# Changing an antibody Fv against a bacterial monooxygenase

The target is antibiotic biosynthesis monooxygenase from an Alphaproteobacteria bacterium: MRSAVSCCLPVSNHELIRRTSMPKTALCVEIPVHPEHRDSFEAELKDHAAKTLSGEAGCLQFDAHCSPEDPNLFFIYEVYADHDAITAHRANPQLARYREATADMVIERRVKEWSVL

The starting Fv is: VH: DVQLQESGPSLVKPSQTLSLTCSVTGDSGKLNRWSWIRKFPGNRLEYMGFVNSSGYKSYNPSLKSRISITRDTSKNQYYLDLNSVTTEDTATYYCANTVFSYWGQGTLVTVSA VL: DIVLTQSPATLSVTPGNSVSLSCRASQSTDNELHWYQQKSHESPRLLIKYVLLPDSGIPSRFSGSGSGTDFTLSINSVETEDFGMYFCQQSKNNMLTFGGGTKLEIK

The target site spans helical residues (including E36, H37, R90, A91, A96, R99, E100 and D104), loop residues (including H34 and V106 through R109) and a strand carrying V111. Numbering is sequential along each chain, without an antibody numbering scheme.

All structures and outcomes here are computed, and binding has not been measured. Each variant is compared with the reference, the best design up to that point.

## Light-chain N94->E

What does glutamate do at this CDR-L3 position?

Prediction: Binding is stronger, and the change is kept. N94 only grazes target I107, whereas E94 packs against it and hydrogen-bonds to target H34, probably thanks to its longer reach. Heavy-chain R33 and N52 also gain contacts, while light-chain D30 loses its salt bridge to target R99.

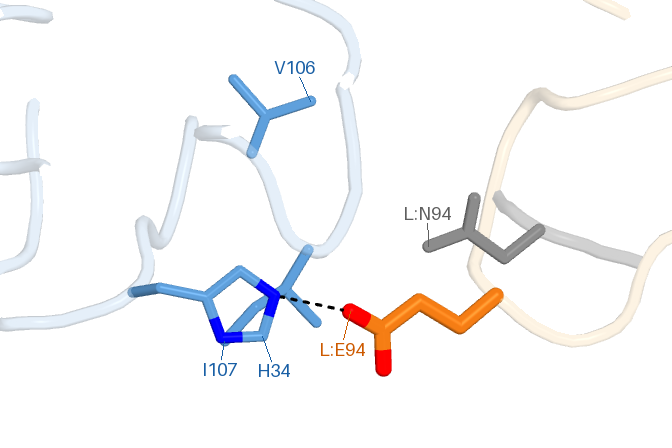
Light-chain N94->E beside target H34, V106 and I107, with the old side chain gray, the new one orange and target residues blue. Here and below, any dashes link polar atoms that lie close in one sampled model; the description keeps to bonds found in a majority of the models.

## Light-chain D30->V

How does valine compare with aspartate in CDR-L1?

Prediction: D30->V is predicted to strengthen binding and joins the reference. Either residue makes a backbone hydrogen bond to target R99 and packs on target V111. With the aspartate's salt bridge already gone, a nonpolar side chain plausibly suits V111 better. Light-chain E32 gains packing on target R109, and light-chain K92 a salt bridge to target E108.

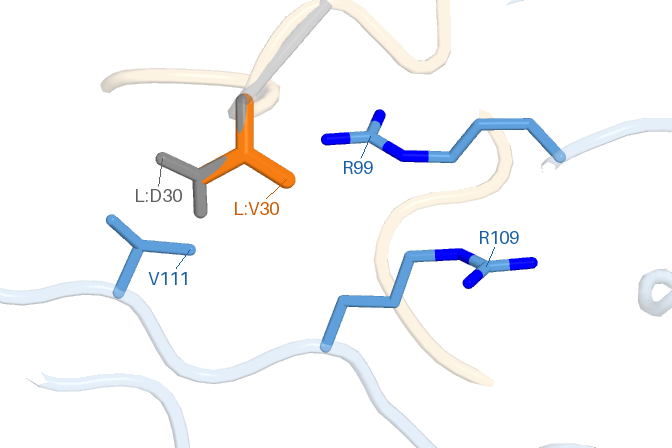
Light-chain D30->V with target R99, R109 and V111.

## Light-chain K49->L

What happens when this framework lysine becomes leucine?

Prediction: Binding is much weaker, so K49 stays. Lysine packs on target E100 and forms a salt bridge with it, while leucine hardly reaches it. New contacts from heavy-chain N32 apparently cannot make up for that loss.

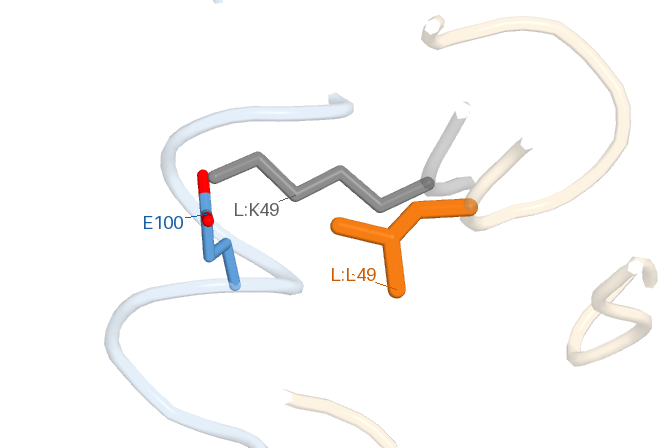
Light-chain K49->L with target E100.

## Heavy-chain S54->L

How does leucine fare in place of this CDR-H2 serine?

Prediction: The effect is strongly negative, and S54 is retained. Its hydroxyl hydrogen-bonds to target E36, which a leucine side chain cannot do. The variant has no reliable modelled pose, so a mismatch between nonpolar bulk and the carboxylate is only an inference.

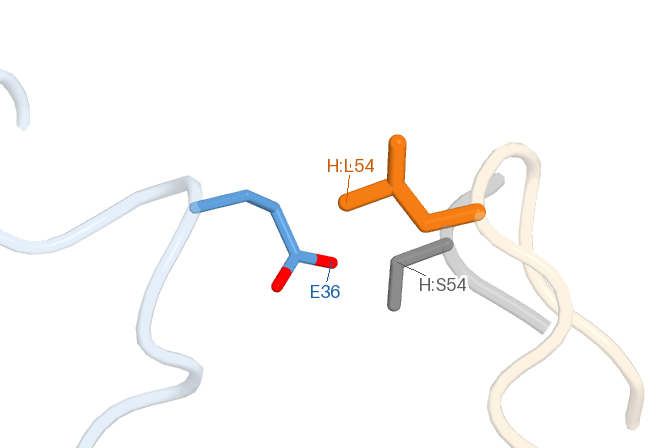
Heavy-chain S54->L overlaid on the reference pose, with target E36.

## Light-chain E32->Y

What follows from placing tyrosine here in CDR-L1?

Prediction: E32->Y is predicted to weaken binding greatly and is dropped. E32 forms salt bridges with target R99 and R109. The variant cannot be placed with confidence, but a neutral ring would leave these arginines without their acidic partner.

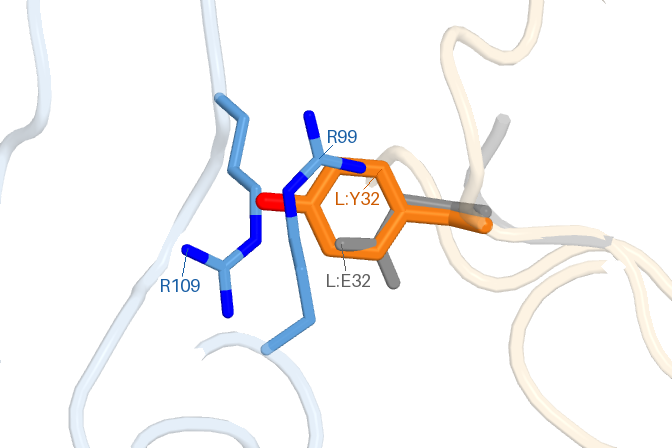
Light-chain E32->Y overlaid on the reference pose, with target R99 and R109.

## Light-chain N31->R

What does arginine do at the neighboring CDR-L1 position?

Prediction: Binding is far weaker, and N31 remains. In the reference, asparagine just brushes target R90 and R99. The variant's pose is uncertain, though a long, positive side chain could crowd or repel those arginines.

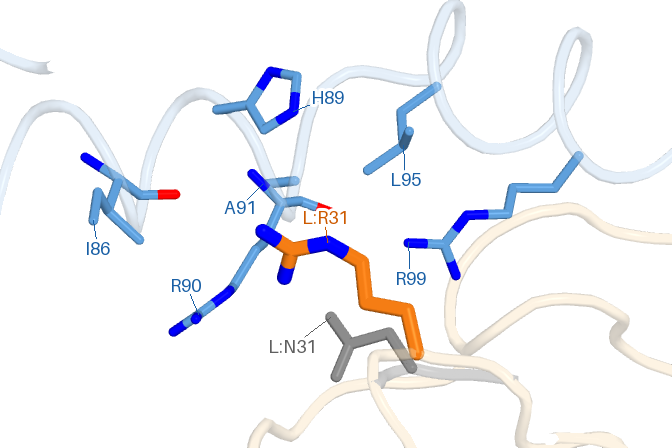
Light-chain N31->R overlaid on the reference pose, with target residues including R90, L95 and R99.

## Light-chain K49->R

How does arginine compare with the framework lysine?

Prediction: The effect is strongly negative, so lysine stays. Arginine keeps the packing and salt bridge with target E100, and light-chain E94 gains a backbone hydrogen bond. However, heavy-chain T98 loses contact with target D104, and light-chain Y50 loses its hydrogen bond to the target R99 backbone. Taken with the leucine result, this suggests that lysine's shape matters alongside its charge.

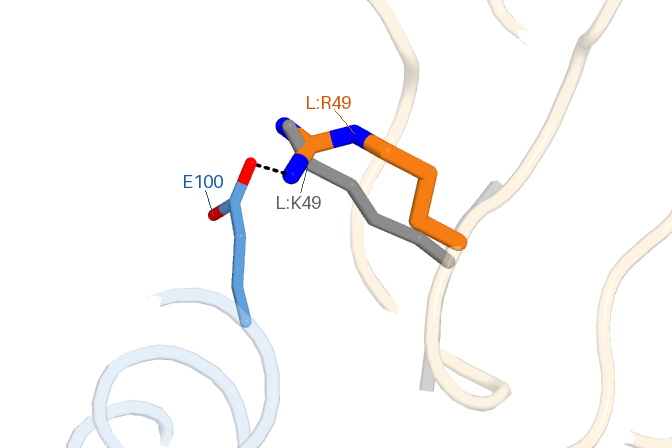
Light-chain K49->R with target E100.

## Light-chain V30->I

What difference does an extra carbon make in CDR-L1?

Prediction: Binding is weaker, and V30 is retained. Isoleucine preserves valine's contacts with target R99 and V111 and also packs on target R109. Yet light-chain E32 stops packing on R109, and light-chain K92 loses its bonds to target E108 and R109. The added bulk may displace these neighbors.

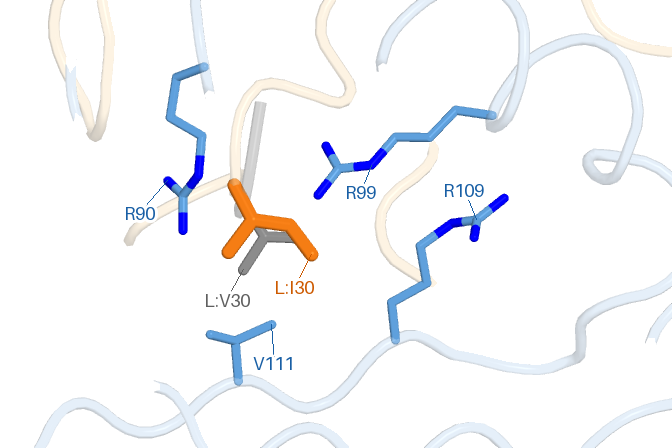
Light-chain V30->I with target R90, R99, R109 and V111.

## Light-chain L53->H

What happens when this CDR-L2 leucine becomes histidine?

Prediction: L53->H is predicted to strengthen binding and is carried forward. Leucine packs on target A96 and R97. Histidine keeps A96, trades R97 for A91 and hydrogen-bonds to the target R90 backbone. A ring that can both pack and form hydrogen bonds seems to suit this helical surface. Light-chain V30 also gains packing on target R109.

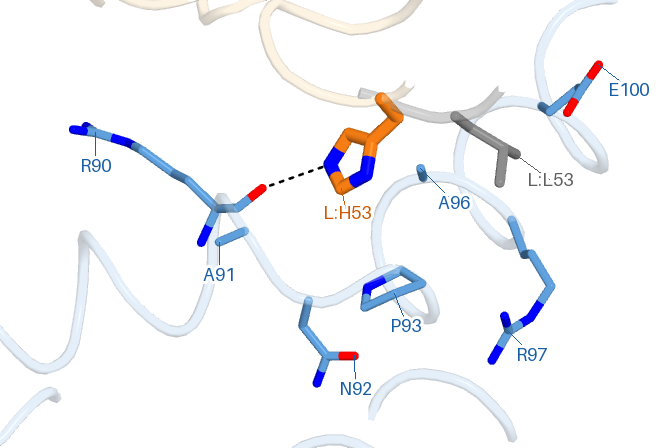
Light-chain L53->H with target residues including R90, A91, A96 and R97.

## Light-chain E32->V

How does valine fare in place of the CDR-L1 glutamate?

Prediction: Binding is much weaker, so E32 stays. No dependable pose emerges. Small valine and large tyrosine give the same outcome, which points to the lost negative charge beside target R99 and R109 as the likely cause.

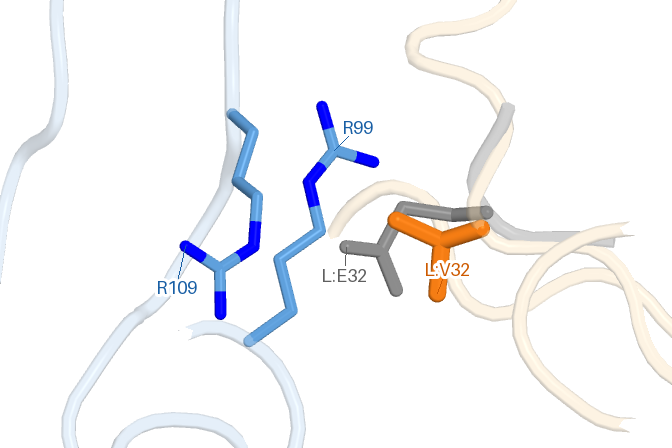
Light-chain E32->V overlaid on the reference pose, with target R99 and R109.

## Light-chain L52->F

What does phenylalanine do at this CDR-L2 position?

Prediction: Binding is about the same, and the reference keeps L52. Phenylalanine adds target R90 to leucine's packing on target A91. Light-chain H53 swaps A91 for target P93, and light-chain V30 loses its packing on target R109, so gains and losses may cancel.

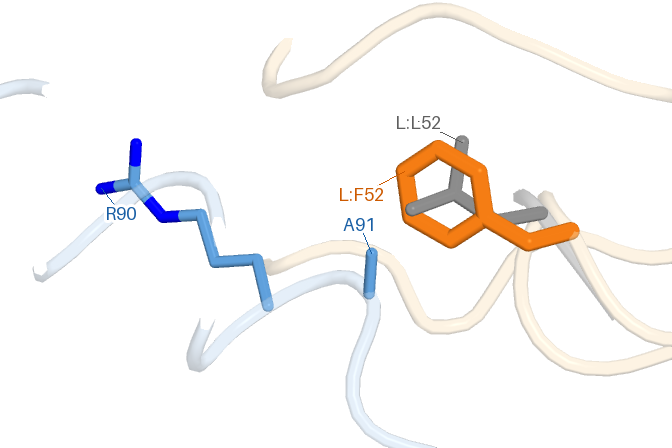
Light-chain L52->F with target R90 and A91.

## Light-chain Y50->P

What follows from replacing this CDR-L2 tyrosine with proline?

Prediction: Y50->P is predicted to weaken binding sharply and is discarded. Tyrosine packs on target A96, R99 and E100 and hydrogen-bonds to the backbone of R99 and E100. Proline makes no lasting contact, the pose shifts, and light-chain L52 leaves target A91. The tyrosine probably anchors the Fv on this helix, though proline may also distort the loop.

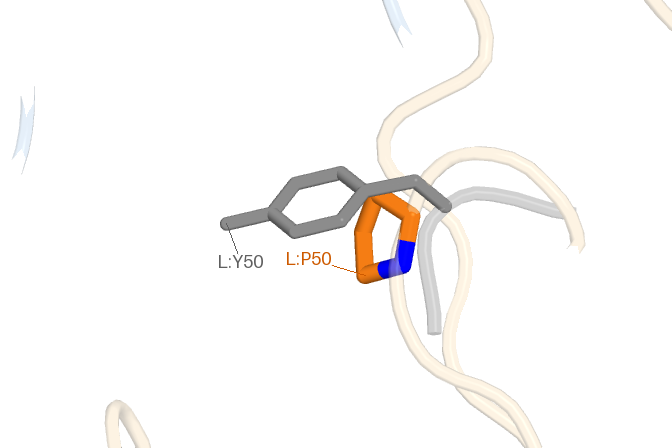
Light-chain Y50->P, with the old binder overlaid on the new pose and no target residue close enough to draw.

## Light-chain D55->V

How does valine compare with this CDR-L2 aspartate?

Prediction: The effect is neutral, and D55 remains. Neither residue touches the target consistently, which probably explains the tolerance. Elsewhere, heavy-chain R33 gains a hydrogen bond to the target V106 backbone, and light-chain H53 loses packing on target A91.

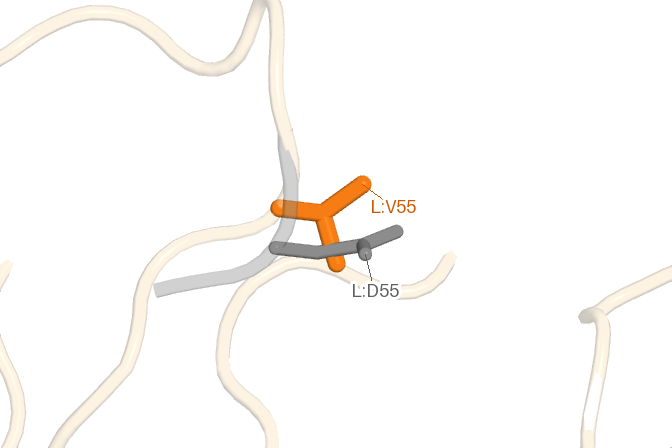
Light-chain D55->V, with no target residue close enough to draw.

## Heavy-chain R33->K

What happens when this CDR-H1 arginine becomes lysine?

Prediction: Binding is essentially unchanged, so R33 stays. Lysine still packs on target D104 but lacks arginine's salt bridge. Heavy-chain N32 gains a backbone hydrogen bond to D104, and heavy-chain T98 packs on target A103, perhaps compensating.

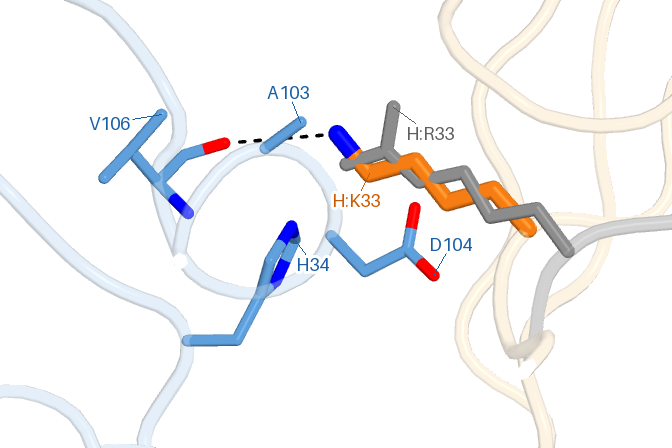
Heavy-chain R33->K with target H34, A103, D104 and V106.

## Heavy-chain N52->R

What does arginine do at this CDR-H2 position?

Prediction: The effect is neutral, and N52 is retained. Asparagine hydrogen-bonds to target E36. Arginine forms salt bridges with target E36 and D104, packs on H34 and hydrogen-bonds to H37. Meanwhile, heavy-chain R33 loses D104 and heavy-chain N32 loses its bond to H37, so the new arginine seems largely to take over its neighbors' partners.

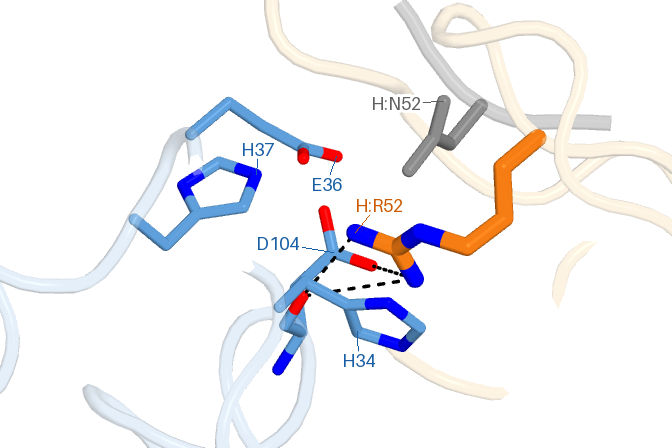
Heavy-chain N52->R with target H34, E36, H37 and D104.

## Heavy-chain S101->I

How does isoleucine fare in CDR-H3?

Prediction: Binding stays about level, and the change is not adopted. Serine and isoleucine each only skim target E100, so the extra bulk appears to find little to pack against. Heavy-chain N32 trades its hydrogen bond to target H37 for packing, and light-chain V30 loses its packing on target R109.

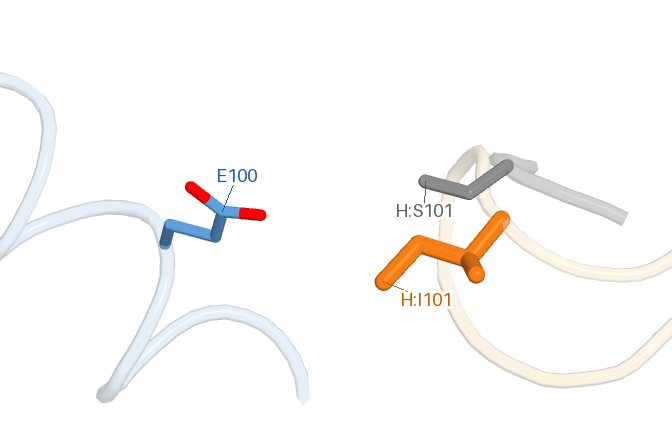
Heavy-chain S101->I with target E100.

## The resulting design

The best design combines light-chain N94->E, D30->V and L53->H. Its predicted binding is much stronger than that of the starting Fv, and its interface is modelled with confidence.

Its sequence is: VH: DVQLQESGPSLVKPSQTLSLTCSVTGDSGKLNRWSWIRKFPGNRLEYMGFVNSSGYKSYNPSLKSRISITRDTSKNQYYLDLNSVTTEDTATYYCANTVFSYWGQGTLVTVSA VL: DIVLTQSPATLSVTPGNSVSLSCRASQSTVNELHWYQQKSHESPRLLIKYVLHPDSGIPSRFSGSGSGTDFTLSINSVETEDFGMYFCQQSKNEMLTFGGGTKLEIK

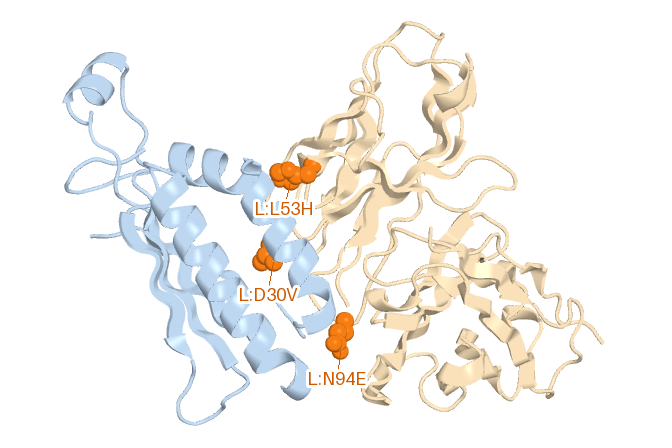
The final complex, with the target pale blue, the binder pale orange and side chains that differ from the start as orange spheres.

## What this target wants from a binder

The predictions favor a light chain that matches the target's charges and fits its helical surface. Light-chain E32 supplies an acid for target R99 and R109, K49 pairs with target E100, and Y50 lays an aromatic ring along target A96, R99 and E100. Around these anchors, the light chain does best with compact, nonpolar V30 against target V111, polar H53 by the target R90 backbone, and E94 reaching target H34 and I107.

On the heavy chain, the predictions favor small, polar S54 beside target E36, with polar or basic neighbors facing E36 and D104. Heavy-chain positions 33, 52 and 101 and light-chain positions 52 and 55 tolerate the changes tried, without a predicted gain.

The changes to avoid are removing the charge at light-chain 32, replacing light-chain K49 even with arginine, putting proline at light-chain 50 or arginine at light-chain 31, and adding nonpolar bulk at light-chain 30 or heavy-chain 54. New contacts appear to help little when neighboring residues give up their own in exchange.